Variants of an antibody Fv against a RelB/DinJ antitoxin

The target is a type II toxin-antitoxin system antitoxin of the RelB/DinJ family, from Moraxellaceae.

Target sequence: MSTTNYNIRLDQELKDKAFSVLEGYGLTPSQAIKLFLHQVAETNSIPLSFDYQTMPSTNMLEDGDQ

Starting Fv, with VH and VL each numbered sequentially: VH: QVQLVQSGAEVKKPGSSVKVSCKASGGTLNIHRVHWVRQAPGQGLEWMGGILSVLDITDYNQRFKGRVTITADESTSTAYMELSSLRSEDTAVYYCARESNPLNGHGAPDYWGQGTLVTVSS VL: DIVMTQTPLSLSVTPGQPASISCRSSQSLDYKYNPTLLHWYLQKPGQSPQLLIYFVSNRASGVPDRFSGSGSGTDFTLKISRVEAEDVGVYYCMQQLKNRLTFGQGTKLEIK

Co-folded model of the target and the binder:
Amino acid sequence: MSTTNYNIRLDQELKDKAFSVLEGYGLTPSQAIKLFLHQVAETNSIPLSFDYQTMPSTNMLEDGDQ
Amino acid sequence: QVQLVQSGAEVKKPGSSVKVSCKASGGTLNIHRVHWVRQAPGQGLEWMGGILSVLDITDYNQRFKGRVTITADESTSTAYMELSSLRSEDTAVYYCARESNPLNGHGAPDYWGQGTLVTVSS
Amino acid sequence: DIVMTQTPLSLSVTPGQPASISCRSSQSLDYKYNPTLLHWYLQKPGQSPQLLIYFVSNRASGVPDRFSGSGSGTDFTLKISRVEAEDVGVYYCMQQLKNRLTFGQGTKLEIK
């Protein structure tokens, strides 16, 4: 099995907050990144919302699944 | 629309094993966590474990450690749960459930199979 | 494991009247910056569970607005503003923190 490494530099505050959220979902940062890359490679698309909301919607929150 | 179709009901003797299948149609399975949840007659829901097969990750409820094996076959979009050393108290309906995509959804289990009755009797 | 305790375990309601179901966790479900991973399910007679509410208060797709959820920390509530015949079944709360799922005992809702 061939594996490789890729390193990224993160703002500390972003890292602390984002990794905490991932842990709450039961995902390590490595697992979450791999899951994202698997979806990009499998779908030829970017499975992210480019218009995501940072505040809760008043009545509706759409899932994002198809 | 995604549908999860489980294998049919089984009658088993104590001490044997059962393997229940859960096939996804109309969508993918491997990038979603798939959970197994059972319900004894007249009882509530009990989580047994789950799998995120694209990363080969399994998690088990401690209560079933050593008796439950959860696997998946990506080529057939099918998850499996095997429960060994069956006892009469393992008589239950066994459900599979798929999470929504955690990257662009909420991550809660929102698609459930129809359930598989496993009866353990001597 | 986080134990989820529901009250009442059984509920009989006249059609058109409100219903309220309480769910309490053995420890806080608040976790750093995370949304609170507390969900509600309905299992209608003879059916599989269906998701009603995720993250305490968000209705799942197709769920009528007479269903609402609230709460924080260890105390959570599901409310039905006007119970209809189709609401009959067993309601479960479920927590999903750190991928360790536990359910409440269930609350059976019946029509009077």
């Amino acid at each position: 099995m061939s594996t490789t490494n890729y390193n990224i530099r993160l703002d500390q505050e972003l890292k602390d907050k984002a990794f905490s959220v991932l842990e709450g979902y039961g995902l390590t940062p490595s697992q979450a990144i791999k899951l994202f890359l698997h979806q990009v490679a499998e779908t030829n698309s970017i499975p992210l919302s480019f218009d995501y909301q940072t505040m809760p919607s008043t009545n509706m929150l759409e899932d994002g699944d198809q | 629309q995604v549908q999860l179709v489980q294998s049919g009901a089984e009658v088993k003797k104590p001490g044997s094993s059962v393997k229940v299948s859960c096939k996804a149609s109309g969508g993918t399975l491997n990038i979603h966590r798939v959970h197994w949840v059972r319900q004894a007659p007249g009882q509530g829901l009990e989580w047994m474990g789950g799998i995120l097969s694209v990363l080969d990750i399994t998690d088990y409820n401690q209560r079933f450690k050593g008796r439950v094996t959860i696997t998946a076959d990506e080529s057939t979009s099918t998850a499996y749960m095997e429960l060994s050393s069956l006892r009469s108290e393992d008589t239950a309906v066994y459900y599979c459930a798929r999470e929504s995509n955690p990257l662009n959804g909420h991550g809660a289990p929102d698609y459930w199979g129809q359930g598989t009755l496993v009866t353990v009797s001597s | 494991d986080i134990v989820m305790t529901q009250t009442p375990l059984s509920l009989s309601v006249t059609p058109g009247q409100p219903a309220s179901i309480s769910c309490r966790s053995s420890q806080s479900l608040d976790y750093k910056y995370n949304p609170t991973l507390l969900h509600w399910y309905l299992q209608k007679p003879g059916q599989s569970p269906q998701l009603l509410i995720y993250f305490v208060s968000n209705r799942a797709s197709g769920v009528p607005d007479r269903f609402s959820g609230s709460g924080s920390g260890t105390d959570f509530t599901l409310k039905i503003s006007r119970v209809e015949a189709e609401d009959v079944g067993v309601y479960y709360c479920m927590q999903q923190l750190k991928n360790r799922l536990t359910f409440g005992q269930g609350t059976k809702l019946e029509i009077k």

All structures and binding effects here are computational predictions, and none comes from experimental measurement.

The first mutant is VH I31L + VL L97W. VH I31, in CDR-H1, rests against target L35 and Q39, and VL L97, in CDR-L3, against target G24. Predicted affinity is higher, and this becomes the running best. The pose shifts: VH L31 keeps only target Q39, VL W97 covers target G24, and CDR-L1 gains target D16 and S20 while VL Y31 loses target E23. Glycine leaves backbone exposed, which may suit a broad indole ring, but neither mutation is tested alone.

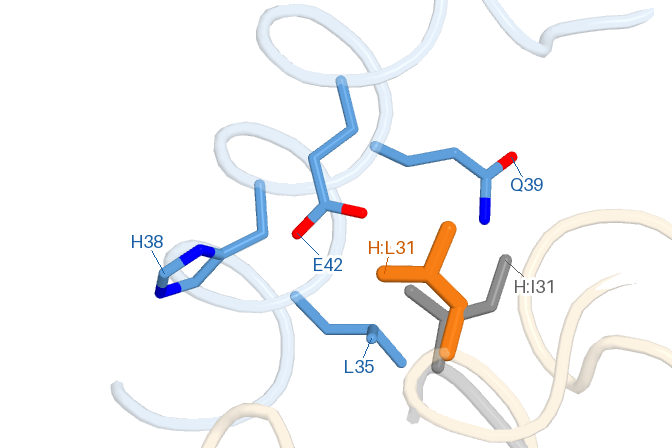
VH I31L near target L35, H38, Q39 and E42, with the old side chain gray, the new one orange and target residues blue. Throughout, dashed lines are the polar contacts of just the one model drawn; the text goes by what most predictions agree on, which may be fewer bonds.

In VH N104H + VL Y33F, the CDR-H3 asparagine being replaced grazes target Q39 and P47, and the CDR-L1 tyrosine lies along target D16, K17 and S20. The mutant underperforms the running best in silico. VH H104 has no stable contact, while VL F33 keeps the same neighbors. Losing either the light asparagine contacts or the tyrosine hydroxyl could be responsible.

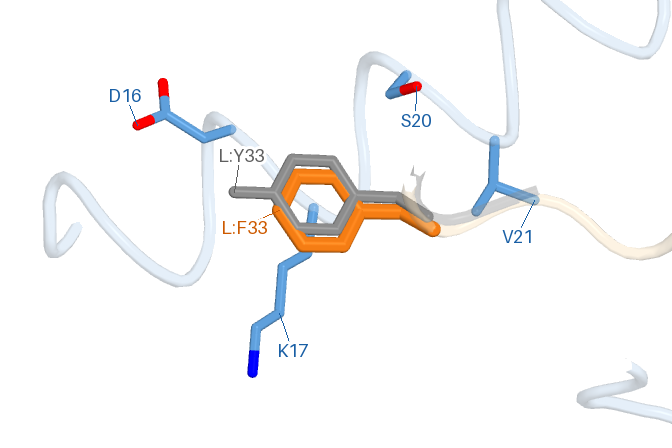
VL Y33F beside target D16, K17, S20 and V21.

VH S100G + VL L37D changes a CDR-H3 serine with no lasting target contact and a CDR-L1 leucine that leans on target Y25. The modelled interaction gets weaker. Neither new residue engages the target, and CDR-L1 loses hydrogen bonds to target S20. Aspartate is probably a poor substitute for nonpolar packing against an aromatic ring.

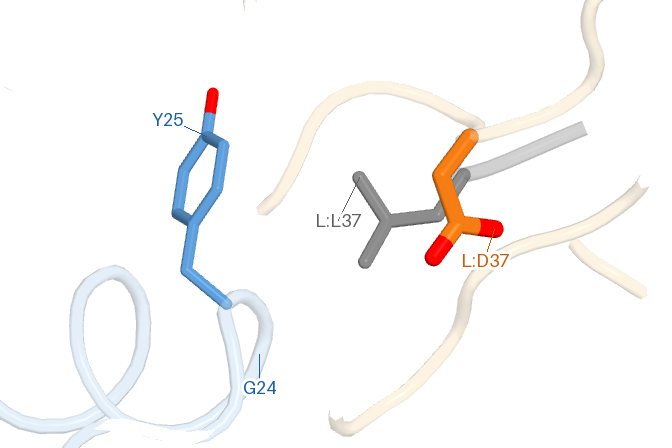
VL L37D with target G24 and Y25.

Next is VH N101K + VL N99L. VH N101, in CDR-H3, hydrogen bonds to target Q39, and VL N99, in CDR-L3, skims target G24, Y25 and G26. The pair is predicted to be severely damaging. The complex cannot be placed reliably, so new contacts are unknown. A long, charged lysine may be unable to reproduce the amide's bond.

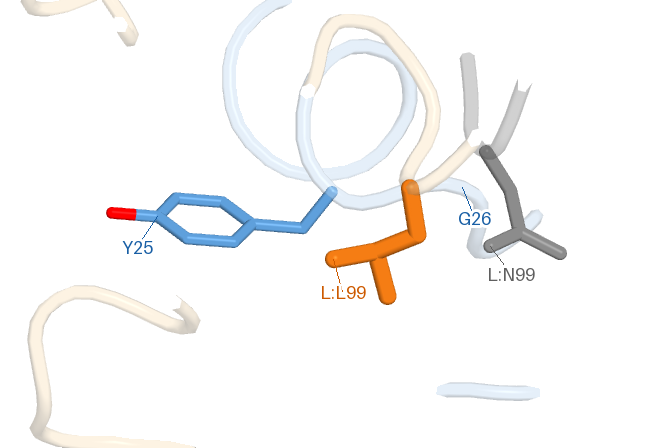
VL N99L with target Y25 and G26.

VH I57N + VH G105S + VL Y54L alters a CDR-H2 isoleucine against target Q31, a CDR-H3 glycine at the edge of target Y25, and a framework tyrosine without a regular partner. The set is predicted to be tolerated, with no clear gain, and the running best stays. VH N57 only brushes target Q31, and the other new residues have no stable contact. Elsewhere, VL D30 reaches target N59 and VL K32 forms a salt bridge with target E62, perhaps offsetting the lost packing.

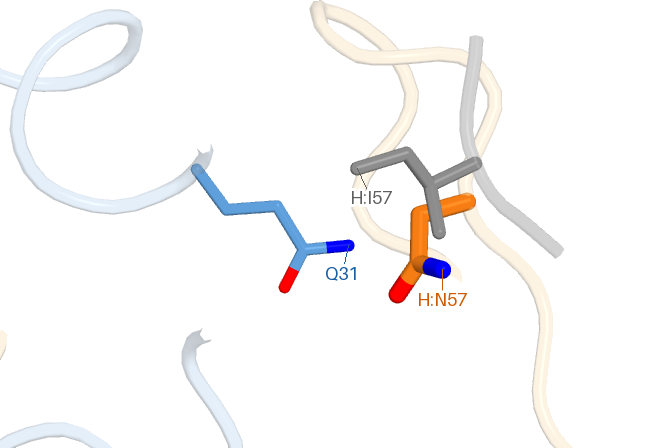
VH I57N beside target Q31.

In VH L31H + VH V54L, the old leucine contacts target Q39 and the CDR-H2 valine contacts target H38. Predicted affinity is lower. VH H31 adds a hydrogen bond to target E42, and VH L54 adds target L35. However, the pose moves, breaking the bonds from VH N30 to target E42 and VH N101 to target Q39, and separating VH L103 from target F36. The local gains seem not to cover those losses.

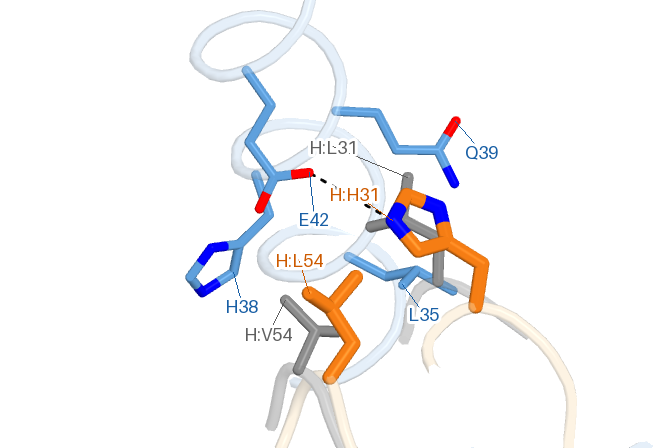
VH L31H + VH V54L with target L35, H38, Q39 and E42.

VH L31H + VL F55V again replaces the leucine on target Q39, now with a change to a CDR-L2 phenylalanine that grazes target Y25. This is expected to hurt. In a shifted pose, VH H31 spreads across target L35, H38, Q39 and E42, bonding to the last, and VL V55 meets target M55. The VH N30 and N101 hydrogen bonds vanish in both histidine mutants, suggesting that this ring disturbs them.

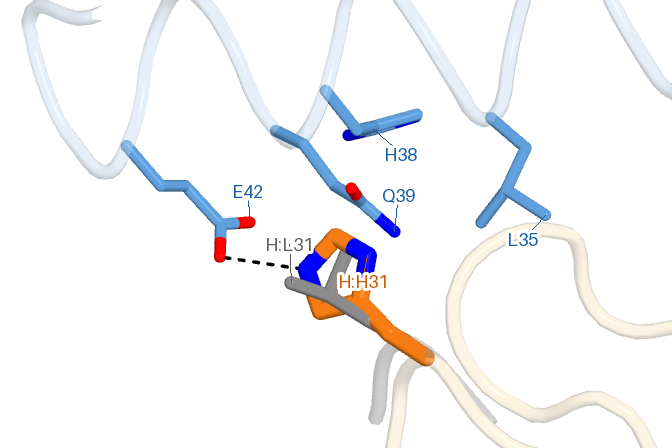
VH L31H among target L35, H38, Q39 and E42.

VL P35A + VL K98P replaces a CDR-L1 proline in faint contact with target Y25 and a CDR-L3 lysine whose backbone hydrogen bonds to that of target G24. The modelled interaction gets much weaker, and no dependable pose emerges. Proline lacks an amide hydrogen and restricts the backbone, so it could disrupt that pairing.

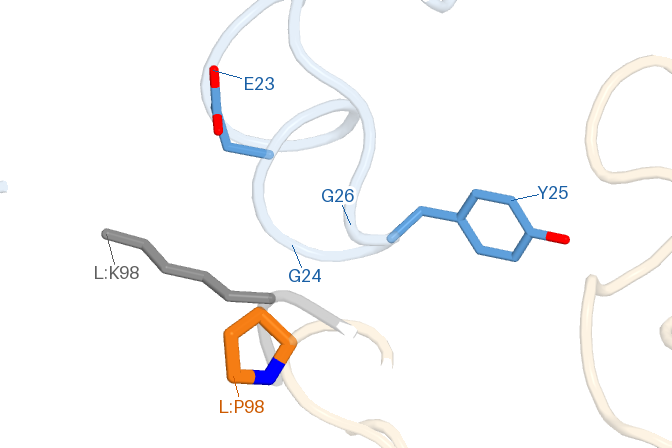
VL K98P with target E23, G24, Y25 and G26.

VL Y33W + VL L37N changes the tyrosine along target D16, K17 and S20 and the leucine on target Y25. In silico, it underperforms. VL W33 keeps its neighbors and adds a backbone bond to target N59, but VL N37 loses target Y25. The pose shifts, taking VH L52 off target L35 and VH L103 off target F36. As with aspartate, a polar residue at VL 37 appears to give up useful packing.

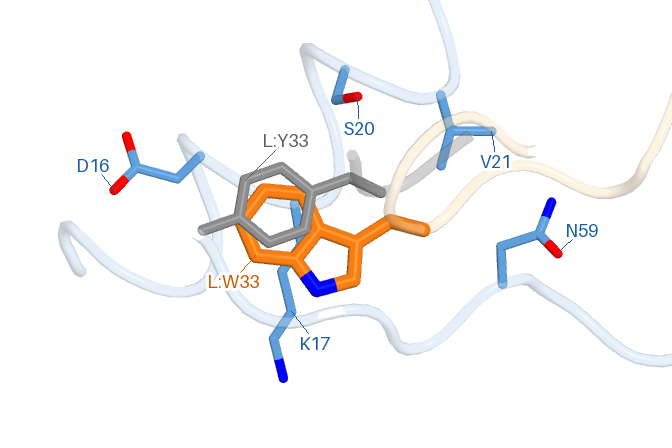
VL Y33W near target D16, K17, S20, V21 and N59.

In VH L31K + VH L52D + VL Y33V, the old residues touch target Q39, target L35, and the target D16, K17 and S20 patch, respectively. Predicted affinity is far lower. There is no trustworthy structure to inspect, though placing a CDR-H2 charge against nonpolar target L35 is one plausible cost.

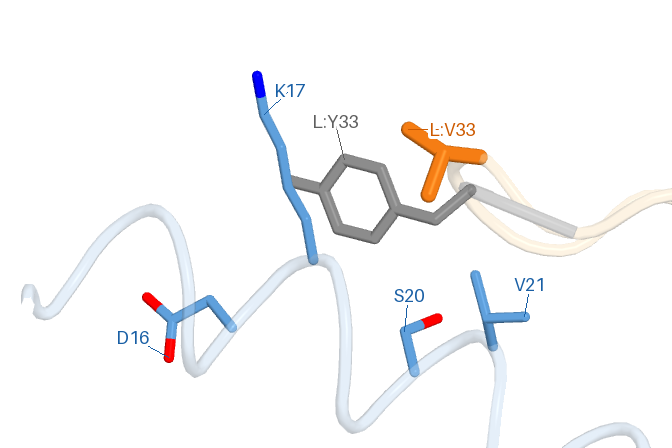
VL Y33V with target D16, K17, S20 and V21.

The next mutant is VH L103F + VH P109F + VL N34V. In CDR-H3, VH L103 sits on target L35 and F36, while VH P109 has no stable contact. VL N34, in CDR-L1, hydrogen bonds to target S20. The modelled interaction gets stronger, and all three mutations enter the running best. VH F103 extends to target Q39, VH N104 settles against target P47 and L48, and VH R33 regains target L27. VL V34 trades the hydrogen bonds for contact with target G24. The larger ring at VH 103 may fill the nonpolar patch better, though VH F109, still without a partner, could act indirectly.

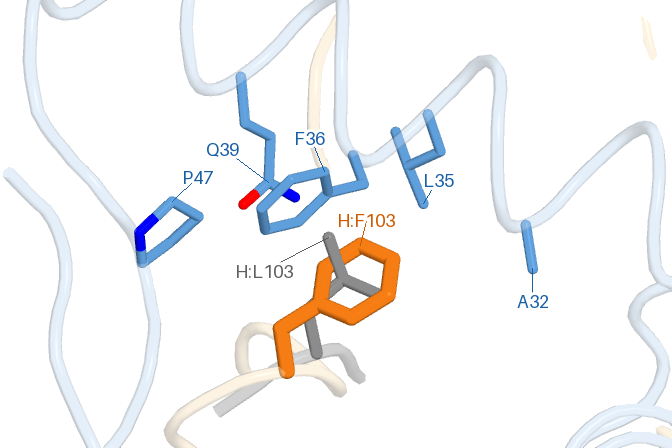
VH L103F with target A32, L35, F36, Q39 and P47.

VH F103D + VL Y33P replaces that ring on target L35, F36 and Q39, along with the tyrosine now resting on target K17. The combination is expected to hurt badly, and its pose is unresolved. A carboxylate likely suits the nonpolar patch poorly, and proline may also distort CDR-L1.

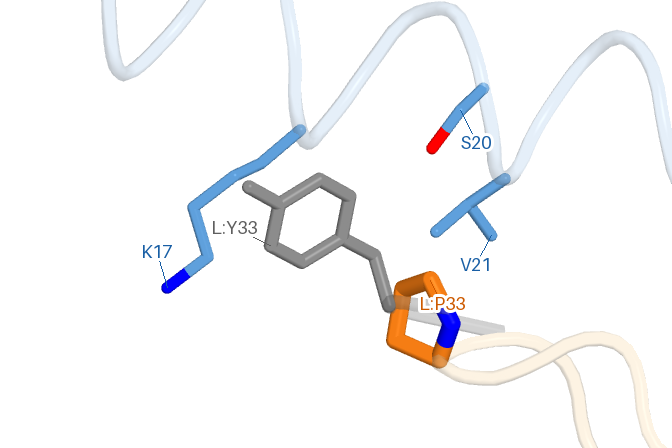
VL Y33P beside target K17, S20 and V21.

In VH I57Q + VH N104R + VH H106Y, the isoleucine contacts target Q31, the asparagine meets target P47 and L48, and the CDR-H3 histidine skims target Y25. The mutant underperforms by a wide margin in silico. VH Q57 adds a hydrogen bond to target Q31, VH R104 keeps only target P47, and VH Y106, VL Y54 and VL F55 reach target P56. These contacts do not explain so large a drop, although arginine may fit poorly in the asparagine's place.

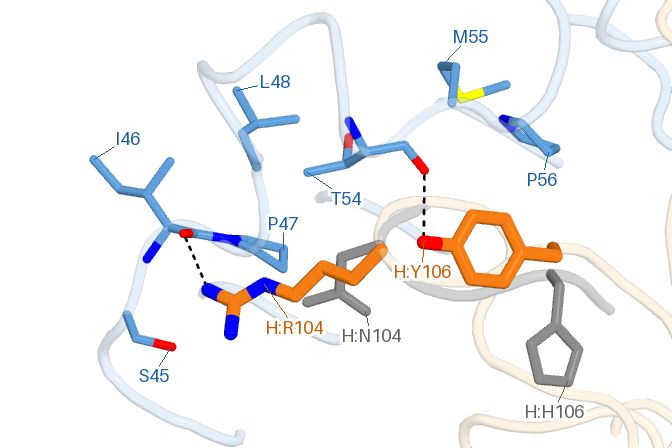
VH N104R + VH H106Y near target P47, L48, M55 and P56.

VH L31T + VH D110S changes the leucine that now spans target H38, Q39 and E42, and a CDR-H3 aspartate with no lasting target contact. Predicted affinity is much lower, with no reliable binding geometry. Threonine may be too short to cover this stretch of helix, or the aspartate may support its own loop.

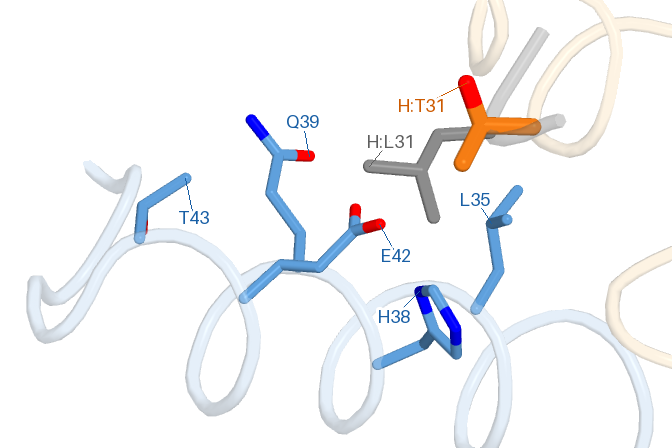
VH L31T with target L35, H38, Q39, E42 and T43.

VL V34N + VL P35R acts on adjacent CDR-L1 residues, which lie against target G24 and Y25, respectively. The pair is predicted to be advantageous and becomes the running best. The restored VL N34 hydrogen bonds to target S20 and contacts target V21, and the VL K32 backbone regains its bond to target S20. VL R35 only brushes target M55. Renewed hydrogen bonding is a likely contributor, perhaps helped by removing a rigid proline.

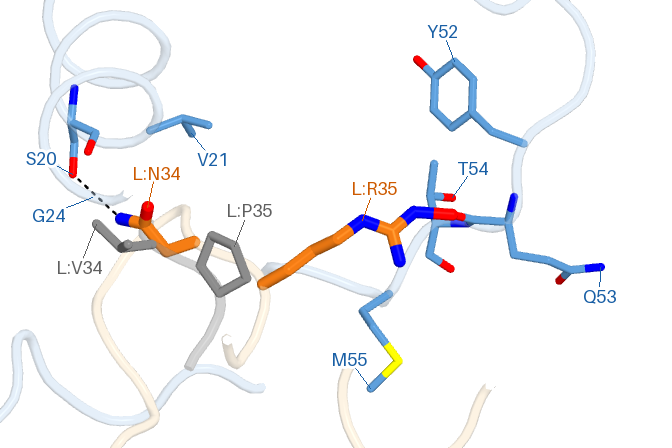
VL V34N + VL P35R near target S20, V21, G24 and M55.

In VL F55I + VL K98N, the phenylalanine grazes target Y25 and the lysine pairs through its backbone with target G24. The modelled interaction gets weaker. Both contacts survive, and others appear, including VL N98 against target E23, while VH R33 loses target L27. The contacts give no clear reason for the decline.

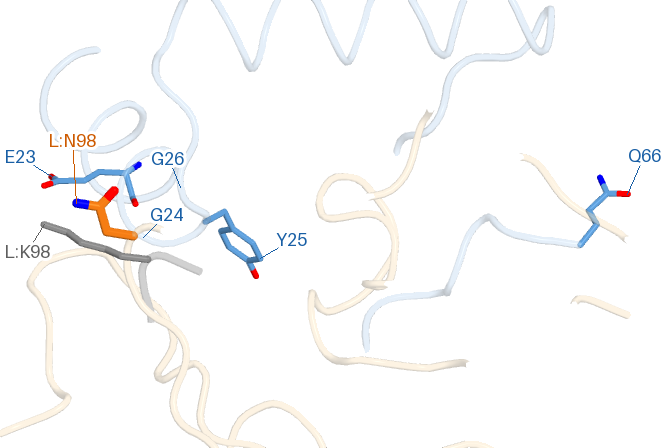
VL K98N with target E23, G24, Y25, G26 and Q66.

VH L55W + VL K98R replaces a CDR-H2 leucine nestled among target Q31, K34 and L35, and the same lysine at target G24. It is predicted to be strongly damaging. VL R98 keeps the backbone bond, but VH W55 loses target Q31, VH N30 and L31 lose target E42, and VH R33 loses target L27. Tryptophan may be too bulky to let VH sit closely along the helix.

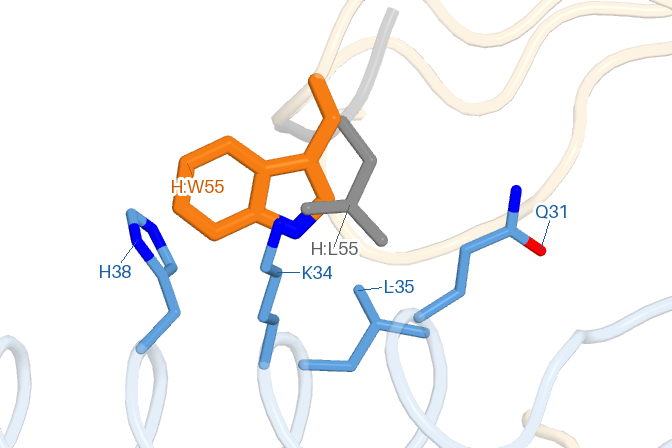
VH L55W among target Q31, K34, L35 and H38.

VH I57S + VL W97H changes the isoleucine on target Q31 and the tryptophan on target G24. Predicted affinity is lower than for the running best. VH S57 hydrogen bonds to target Q31, while VL H97 hardly reaches target G24. As the pose shifts, VH R33 loses target L27 and VH L55 loses target L35. The smaller side chains probably give up more packing than the bond repays.

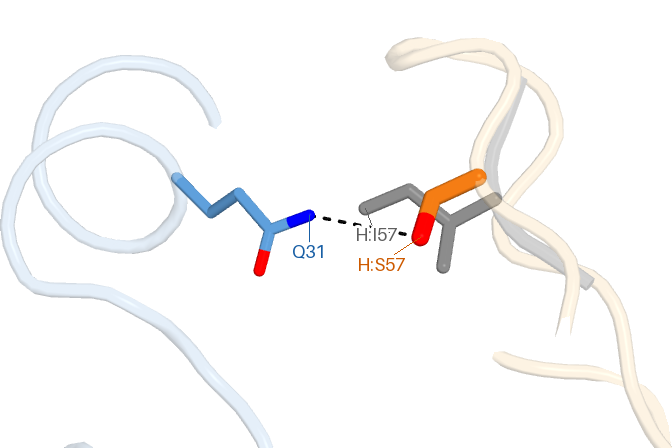
VH I57S beside target Q31.

The overall best carries VH I31L + VH L103F + VH P109F + VL P35R + VL L97W. It far outperforms the start in silico, and its interface is predicted with confidence.

Final Fv: VH: QVQLVQSGAEVKKPGSSVKVSCKASGGTLNLHRVHWVRQAPGQGLEWMGGILSVLDITDYNQRFKGRVTITADESTSTAYMELSSLRSEDTAVYYCARESNPFNGHGAFDYWGQGTLVTVSS VL: DIVMTQTPLSLSVTPGQPASISCRSSQSLDYKYNRTLLHWYLQKPGQSPQLLIYFVSNRASGVPDRFSGSGSGTDFTLKISRVEAEDVGVYYCMQQWKNRLTFGQGTKLEIK

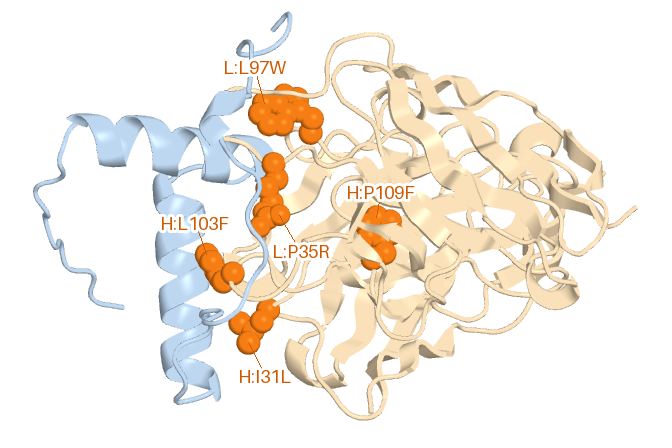
The final complex, with the target pale blue, the binder pale orange and side chains that differ from the start as orange spheres.

Along the target helix from Q31 to E42, the predictions favor nonpolar VH side chains: leucine at 31, 52 and 55, valine at 54 and phenylalanine at 103. Beside these, VH N30 and N101 hydrogen bond to target E42 and Q39, and the compact VH N104 meets target P47 and L48. VH I57 covers target Q31, though asparagine is tolerated there in one combination.

Around target K17 to L27, they favor VL Y33 along the helix, VL N34 and the VL K32 backbone bonding to target S20, VL W97 over target G24, and VL L37 against target Y25. Exposed target backbone is met by VH R33 at Y25 and G26, and by the VL K98 backbone at G24.

They disfavor mutants with charge at VH 52, 101, 103 or 104, polar residues at VH 31 or VL 37, tryptophan at VH 55, or proline at VL 33 or 98. Because every mutant combines mutations, these preferences are inferences. Added contacts often accompany lower predicted affinity, especially when existing packing and hydrogen bonds are displaced.